Reading a minibinder interface on CMP-N,N'-diacetyllegionaminic acid synthase

The binder covers one helix of bacterial CMP-N,N'-diacetyllegionaminic acid synthase, together with neighbouring loops and part of a strand. It is a helical minibinder of 78 residues. Every structure here is modelled, and every effect on binding comes from computation rather than experiment.

Target sequence: MPGKVNAFIFARGGSKGLPRKNILPIAGHPLVAHSIKIAQQISCIKDIFVSTDCSEIGTIAQSYGAKVIWRPEELADDDAPEWLAWQHAIKNVYENYGEFDIFVSLPPTSPCRIVDDVLDCIKELENCNDMVFAITESKRNPWFNMVKYEGSKVKLINSSQSITRRQDAPKCFDITTVAYAAKCSYIVQSNSIWDGSVGVTQVPEERAIDIDSEFDFKIAKFLIESRSFDNLLTL

Starting binder sequence: MNKLAELWPLFSLEQYEAFFDARAYLDDDEEFKEKLKEILKEAEYEASEEEVDEYVSDALEILRDQEKNGFKIKRKRR

Predicted structure:
């Protein structure tokens, strides 16, 4: 039986890849609102918080029924460690709303997630994990099709004489922004995601789109909008 | 859910900017209402006077709450 669960959406006003992406409309709602709406469908989630430095994002979040955590400036720039923003949010909620046990993060950049993706992460915490995130099978592999420059030449990131085909290389996965779930005590007491036991859940690539560019936004928009015809045929 | 949420899908980026620029009129409900009606007209959204009043009431509640929490909203010149 899980403890008390709160959801968190970390959405700053600045974005290099796609200006103001968190407020751009996609499938009838601002991008940031899709995370709020998914969290609202999950009965074990008590409250939904949006951490932001941006009053416009805060206004949108409040209109959808989320509570706003106003992020200090030092935690809102491009170089600020996300771990510190997570710790700040938990402590803010403890002080203003009461203690809770399970932290769920739903980044706005993964609008294609479904309710079950989030529930799977929460459930996997029960398997003796401190932290869970969703992964997806990678299309790239450092042993056979990822290269780096060394001067004017290119080389594989990882070289091996015994790896000449994709099936010879270790299987690789991407960490996604679909969902994170963690024990609050772990986030507060630790310095990094890797300080404890990490579990994973798998999601297909079409739910794992991470919006950084206009191209990503167009793909995500297409996938979400086509879902209304295919919701009975997709997982 | 705050009725303001019904408006976001209707807005282009320019209309988002116009809405947030209308925060310059937070002290004048009627001027804010007139700005919102201009934005809705540009978005080609027909709303009854009752619907507009609900949008105004809900928007002002949220925007004034933000000022109480120390987030300064600049008043903008007309």
């Amino acid at each position: 039986m899980p403890g008390k669960v709160n959801a968190f959406i970390f959405a700053r006003g600045g974005s290099k890849g796609l200006p103001r992406k968190n407020i751009l409309p996609i499938a009838g709602h601002p991008l940031v609102a899709h995370s709020i709406k998914i969290a609202q469908q999950i009965s074990c989630i008590k409250d939904i918080f949006v951490s932001t430095d941006c009053s416009e994002i805060g206004t949108i979040a409040q209109s959808y029924g989320a509570k706003v955590i106003w992020r200090p400036e030092e935690l809102a720039d491009d170089d600020a460690p996300e771990w510190l923003a997570w710790q700040h949010a938990i402590k803010n909620v403890y002080e203003n709303y009461g203690e809770f046990d399970i932290f769920v993060s739903l980044p706005p950049t993964s609008p294609c997630r479904i309710v079950d993706d989030v529930l799977d992460c929460i459930k996997e915490l029960e398997n003796c994990n401190d932290m869970v995130f969703a992964i997806t099978e990678s299309k790239r592999n450092p042993w056979f099709n990822m290269v780096k420059y060394e001067g004017s030449k290119v080389k594989l990131i990882n070289s091996s004489q015994s790896i000449t085909r994709r099936q010879d290389a270790p299987k690789c996965f991407d960490i996604t922004t679909v969902a994170y779930a963690a024990k609050c005590s772990y986030i507060v007491q630790s310095n990094s995601i890797w300080d404890g036991s990490v579990g994973v859940t798998q999601v297909p690539e079409e739910r794992a789109i991470d919006i950084d560019s206009e191209f990503d936004f167009k793909i995500a928009k297409f996938l979400i909008e086509s879902r209304s015809f295919d919701n009975l045929l997709t997982l | 859910m705050n009725k303001l949420a019904e408006l976001w899908p209707l807005f282009s980026l320019e209309q988002y900017e116009a809405f947030f620029d209308a925060r310059a009129y937070l002290d004048d409900d009627e001027e804010f209402k007139e700005k919102l009606k201009e934005i809705l007209k540009e978005a080609e959204y027909e709303a009854s006077e009752e619907e507009v009043d609900e949008y105004v009431s809900d928007a002002l509640e949220i925007l004034r709450d933000q000022e109480k929490n120390g987030f300064k909203i600049k008043r903008k010149r007309r």

Each round makes replacements in the reference, meaning the best binder so far, and is judged against it.

1. Binder Pro9, in the first helix, rests against target Gly28. Does P9S compromise predicted recognition of the target? No, recognition is essentially unaffected. Serine keeps the contact, and binder Leu13 gains one with target Ile23. The proline ring seems dispensable, but the reference stays.

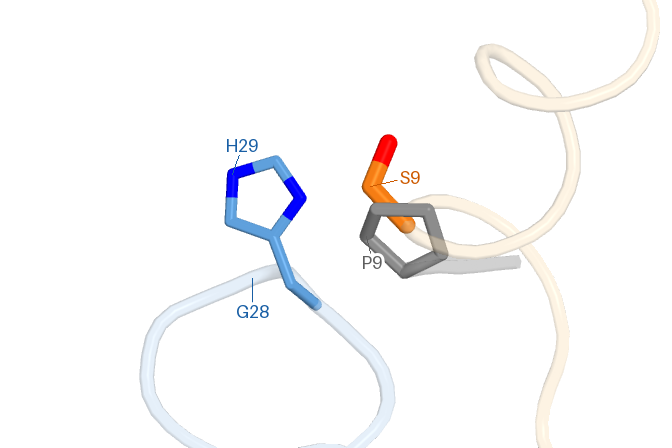
P9S beside target Gly28 and His29, with the old side chain gray, the new one orange and target residues blue. These views use one predicted model apiece and draw its polar contacts as dashes; the discussion ignores those that don't recur across predictions.

2. Binder Trp8, in the first helix, lies against target Pro30, Thr59, Ile60 and Tyr64 and hydrogen-bonds to Ser63. Binder Phe20, in the second helix, covers target Glu56 and Thr59. Do W8N and F20H together give better predicted affinity than the reference has? No, far poorer affinity, and both are dropped. The variant cannot be placed reliably on the target. Smaller, more polar side chains probably forfeit much nonpolar burial, though neither can be blamed alone.

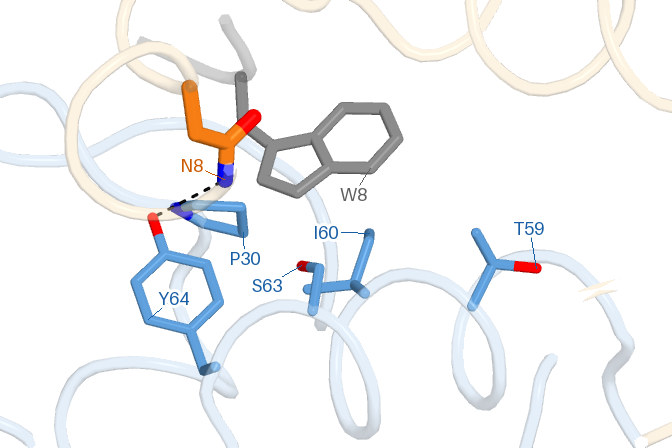
W8N with target Pro30, Thr59, Ile60, Ser63 and Tyr64.

3. Binder Phe11, in a loop, grazes target Pro25, while binder Arg23, in the second helix, hydrogen-bonds to target Ser55 and forms a salt bridge with Glu56. What happens to predicted binding with F11G and R23E? It deteriorates, so neither is kept. Glutamate retains the hydrogen bond but loses the salt bridge, and binder Trp8 parts from target Thr59. An acid near target Glu56 may be unwelcome, and glycine may also loosen the loop.

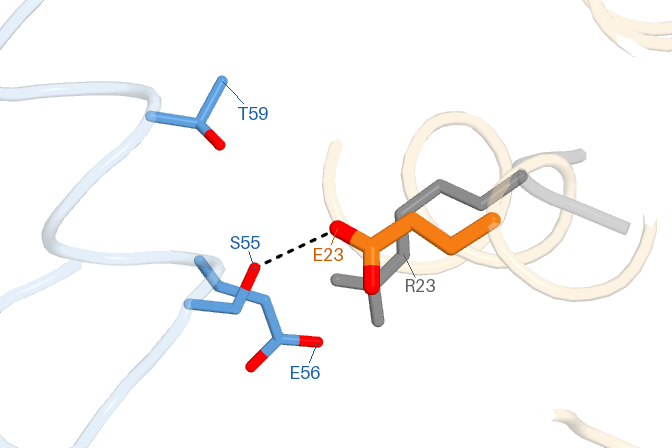
R23E with target Ser55, Glu56 and Thr59.

4. Consider L4M and P9R in the first helix, where binder Leu4 touches target Ser63 and binder Pro9 touches target Gly28. Do they raise, lower or preserve predicted binding? They lower it sharply and are discarded. No dependable bound arrangement emerges. Since serine is tolerated at position 9, arginine's bulk or charge is a plausible culprit, but methionine may contribute.

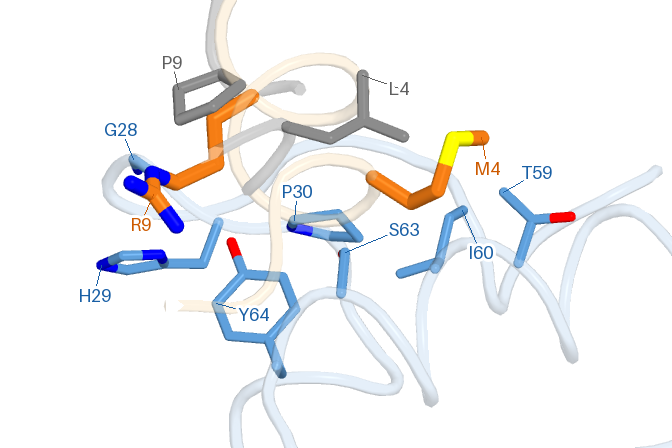
P9R and L4M, laid onto the reference's pose, with target Gly28, Pro30, Ser63 and Tyr64 among the residues drawn.

5. In the second helix, binder Leu13 meets target Leu24, and binder Phe20 covers target Glu56 and Thr59. Can you tell whether L13I with F20Y improves or worsens predicted binding? The pair worsens it and is dropped. Isoleucine keeps its contact, but tyrosine holds only target Glu56. The added hydroxyl may shift the ring off target Thr59, although isoleucine's branching could also strain the helix.

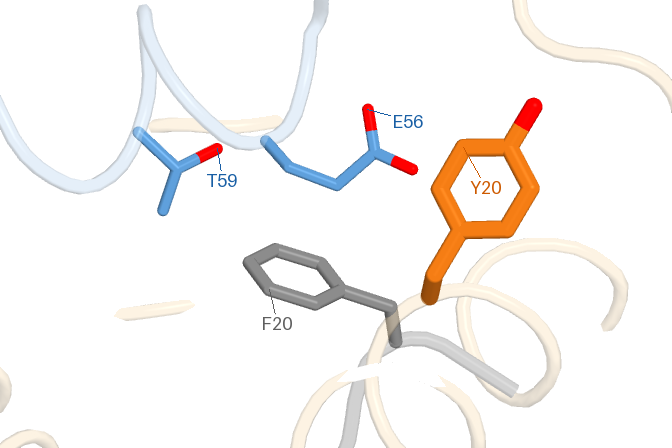
F20Y with target Glu56 and Thr59.

6. Binder Asn2, in the opening loop, touches target Ser63, and their backbones share a hydrogen bond. Does N2T compromise predicted recognition? No, recognition improves, and this becomes the reference. Threonine keeps both interactions and adds a hydrogen bond to the backbone of target Ser63. Its short side chain probably holds the hydroxyl at a convenient distance.

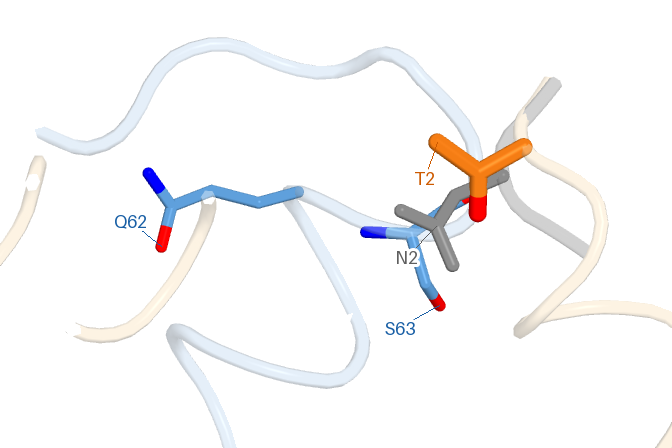
N2T with target Gln62 and Ser63.

7. Binder Ile62, in the fourth helix, sits against target Thr59, Gln62 and Ser63. Does I62V give better predicted affinity than the reference has? No, poorer affinity, so isoleucine stays. Valine no longer reaches target Ser63. Being one carbon shorter, it likely leaves a gap against the target helix.

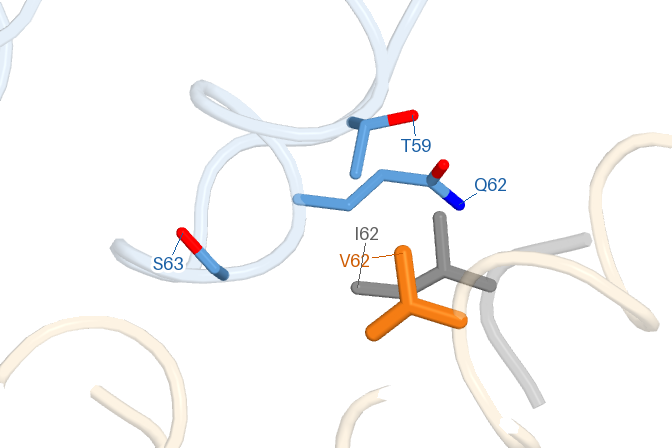
I62V with target Thr59, Gln62 and Ser63.

8. In this reference, binder Arg23 hydrogen-bonds to target Ser55, and neighbouring Ala24 makes no lasting contact. What happens to predicted binding with R23M and A24F? It improves, and both are carried forward. Methionine settles against target Thr59 and phenylalanine against target Ser55 and Glu56. Binder Phe71 gains target Asp53 and Cys54, while binder Gln66 loses its bond to target Ser55. Broader nonpolar coverage apparently outweighs the lost hydrogen bonds.

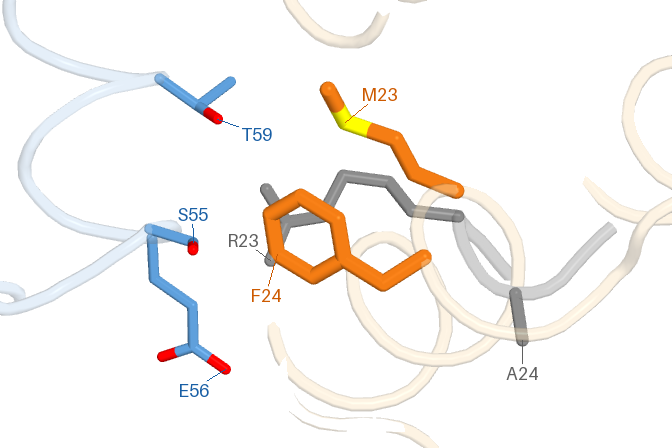
R23M and A24F with target Ser55, Glu56 and Thr59.

9. Consider M1I and F24H, where binder Met1 leans on target Tyr64 and binder Phe24 on target Ser55 and Glu56. Do they raise, lower or preserve predicted binding? They preserve it, leaving the reference unchanged. Isoleucine keeps the tyrosine contact, whereas histidine only brushes target Ser55. Another ring may be passable at position 24, or the two effects may offset each other.

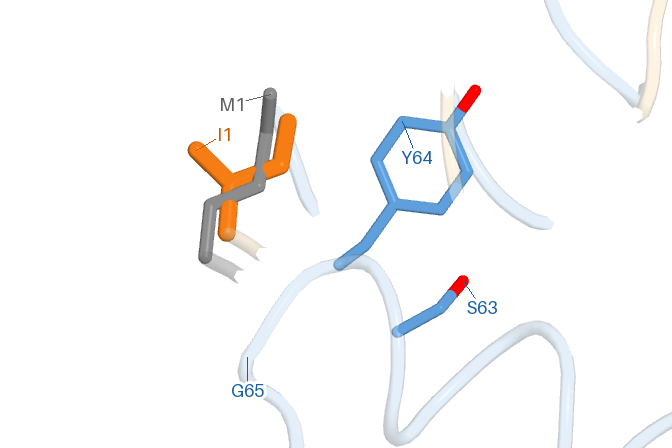
M1I with target Ser63, Tyr64 and Gly65.

10. Binder Phe24 contacts target Ser55 and Glu56. Binder Gln66, in the fourth helix, touches target Trp70 and hydrogen-bonds to Thr59, Gln62 and, in this model, the Ser55 backbone. Can you tell whether F24K with Q66L improves or worsens predicted binding? Neither; the pair looks neutral and is not adopted. Lysine finds no stable partner, while leucine nestles against target Gly58, Thr59, Gln62 and Val68. New nonpolar contact may compensate for what is lost.

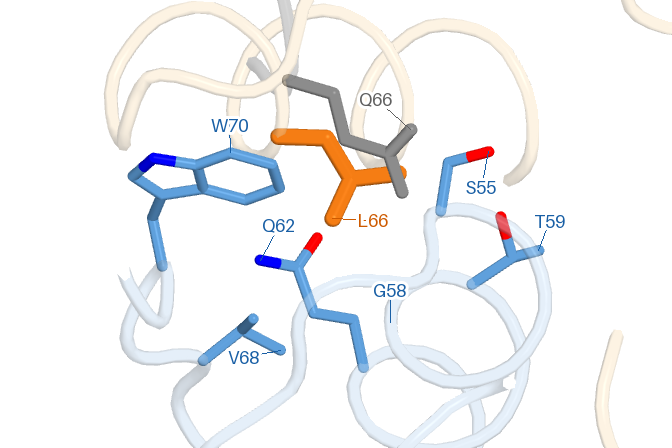
Q66L with target Ser55, Gly58, Thr59, Gln62, Val68 and Trp70.

11. Binder Glu17, in the second helix, only skims target Arg20, and binder Ala43, in the third, has no regular target contact. Do E17D and A43V compromise predicted recognition? No, recognition improves, and both enter the reference. Aspartate forms a salt bridge with target Arg20, despite lying near the like-charged Glu56. Binder Leu13 also meets target Arg20, and binder Tyr16 touches target Ile23 and hydrogen-bonds to its backbone, though a few contacts elsewhere lapse. The shorter acid plausibly draws this region together, but valine, still off the interface, could help indirectly.

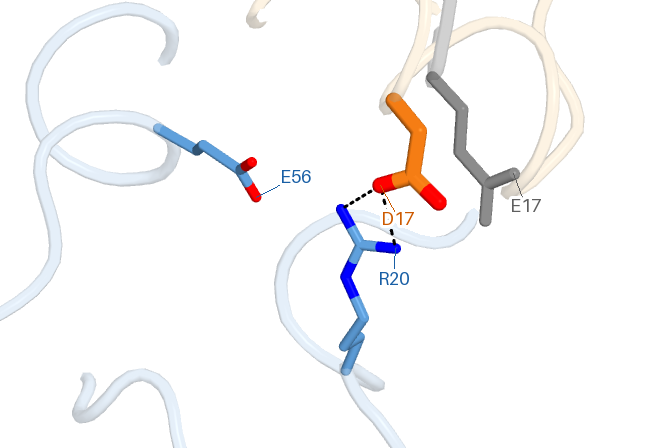
E17D with target Arg20 and Glu56.

12. Binder Gln66 now hydrogen-bonds to target Thr59 and Gln62 and touches Trp70. Does Q66F give better predicted affinity than the reference has? No, about equal affinity, so glutamine remains. The ring lies against target Gly58, Thr59, Gln62, Val68 and Trp70. Nonpolar burial seems a fair exchange for hydrogen bonds here, as round 10 also suggests.

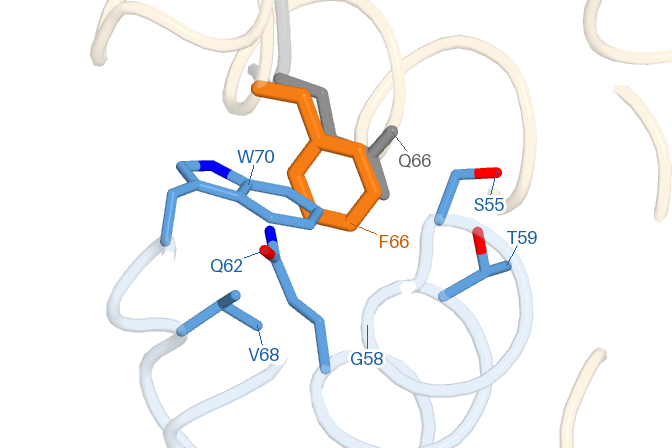
Q66F with target Ser55, Gly58, Thr59, Gln62, Val68 and Trp70.

13. Binder Phe20 now spans target Glu56, Thr59 and Ile60, while binder Lys76, in the closing loop, has no consistent partner. What happens to predicted binding with F20L and K76A? It deteriorates greatly, and both are rejected. Leucine retains only target Glu56. Binder Trp8 loses target Thr59 and Ile60, and binder Tyr16 loses its bond to target Ile23. The phenyl ring probably supports this whole cluster, although K76A is not tested separately.

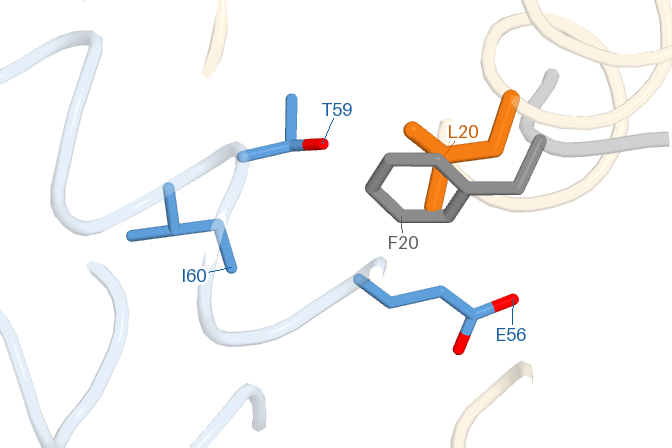
F20L with target Glu56, Thr59 and Ile60.

14. Consider F24K alone, with binder Phe24 now resting on target Ser55. Does it raise, lower or preserve predicted binding? It lowers it, so phenylalanine stays. Lysine again makes no lasting contact, and binder Leu13 and Tyr16 lose their links to target Arg20 and the Ile23 backbone, respectively. The ring may steady the second helix. In round 10, Q66L or the different reference may have masked this cost.

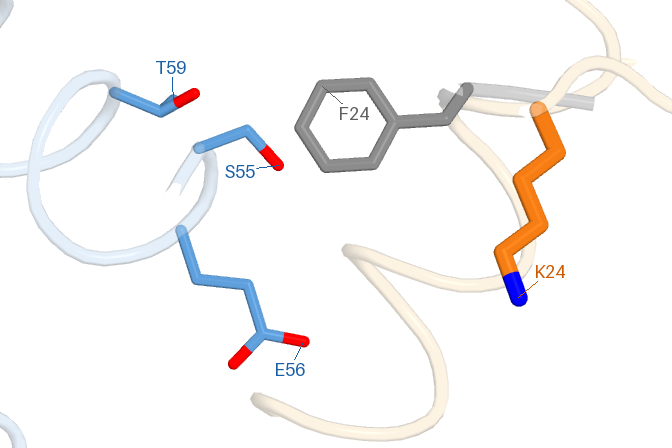
F24K with target Ser55, Glu56 and Thr59.

15. Binder Met23 lies against target Thr59. Can you tell whether M23G improves or worsens predicted binding? It worsens it and is dropped. Glycine loses the contact, though binder Gln66 regains a hydrogen bond to target Ser55. Removing the side chain likely exposes target Thr59, and glycine also tends to destabilize helices.

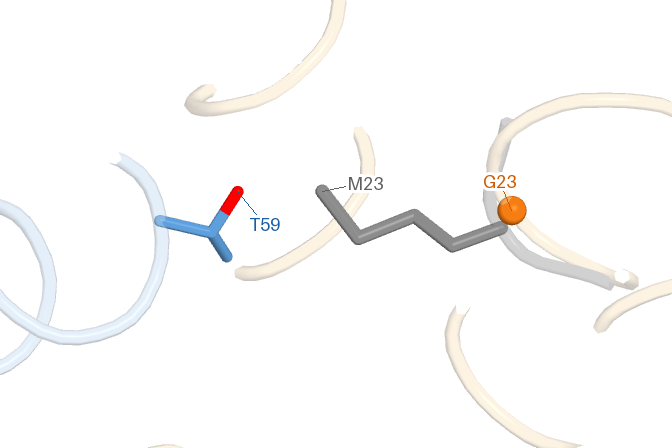
M23G with target Thr59.

16. Binder Thr2 touches target Ser63, with both a backbone-to-backbone hydrogen bond and a second bond to that residue's backbone. Does T2Y compromise predicted recognition? No, recognition is about the same, and threonine stays. Tyrosine keeps the first bond, loses the second and spreads onto target Gln62. The wider contact may repay the missing bond.

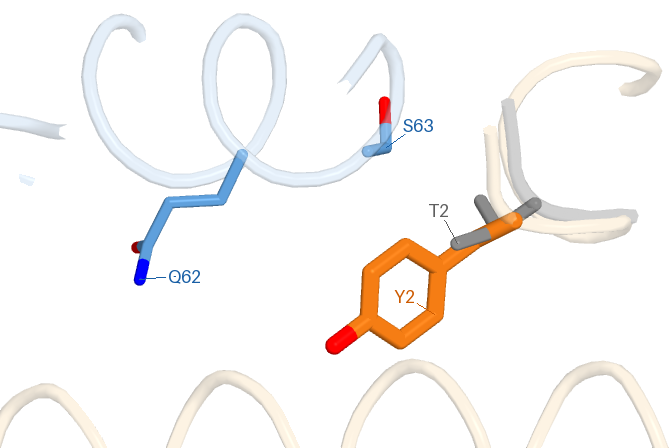
T2Y with target Gln62 and Ser63.

17. Binder Leu13 contacts target Arg20, Ile23 and Leu24, and binder Phe71, in the closing loop, contacts target Ser55 and Trp70. Do L13H and F71Q give better predicted affinity than the reference has? No, about equal affinity, and neither is kept. Histidine touches only target Arg20, with a backbone hydrogen bond, while glutamine hydrogen-bonds to target Ser55 and still meets Trp70. These outlying positions seem able to trade nonpolar contact for polar bonds.

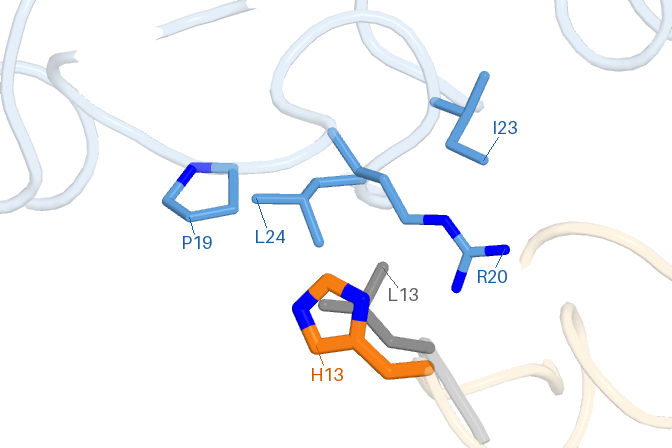
L13H with target Pro19, Arg20, Ile23 and Leu24.

18. Binder Met23 covers target Thr59, and binder Lys74, in the closing loop, has no persistent contact. What happens to predicted binding with M23T and K74H? It deteriorates, and the reference stands. Neither new residue holds the target. Threonine, like glycine, is probably too short to reach target Thr59, though histidine's share is unknown.

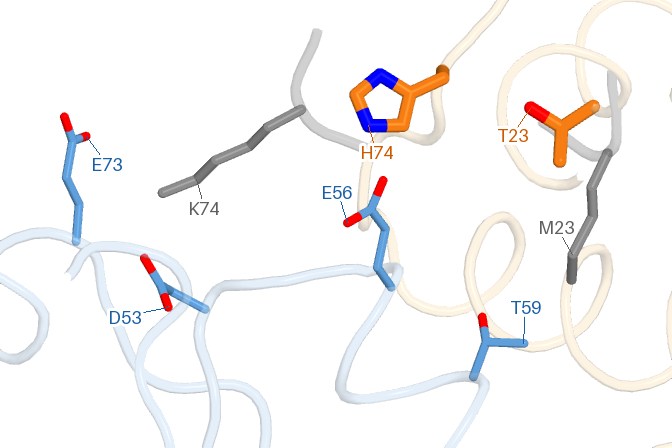
M23T and K74H with target Asp53, Glu56, Thr59 and Glu73.

The best design comes from round 11 and carries N2T, E17D, R23M, A24F and A43V. It is predicted to bind far better than the starting binder, with a confidently modelled interface.

Final binder sequence: MTKLAELWPLFSLEQYDAFFDAMFYLDDDEEFKEKLKEILKEVEYEASEEEVDEYVSDALEILRDQEKNGFKIKRKRR

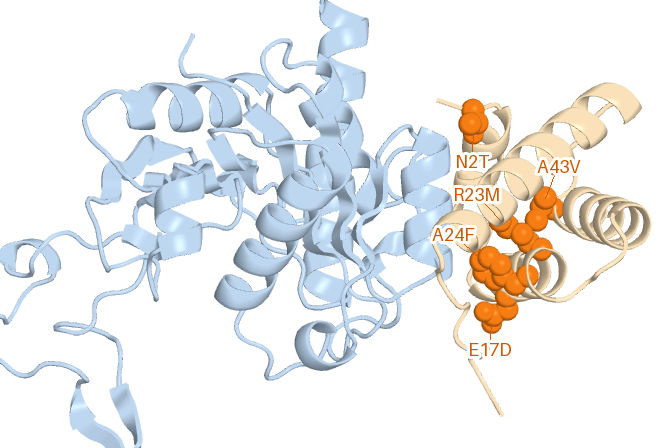
The final complex, with the target pale blue, the binder pale orange and side chains that differ from the start as orange spheres.

The predictions favor close nonpolar coverage of the target helix around Thr59, Ile60 and Ser63. Binder Trp8 and Phe20 appear central, although they are only ever replaced alongside other residues. Binder position 62 needs isoleucine's reach, position 23 suits a long side chain such as methionine, and position 24 favors a ring beside target Ser55.

Around that core, the models favor threonine at binder position 2, with tyrosine comparable, and aspartate at 17 facing target Arg20, supported by binder Tyr16 at target Ile23. Binder position 66 accepts either hydrogen bonding or nonpolar bulk, and 13 and 71 tolerate a paired polar exchange. The predictions argue against shortening binder residues 23 and 62 or putting lysine at 24. Less certainly, they also discourage replacing Trp8 or Phe20, a bulky charge at 9 and an acid at 23.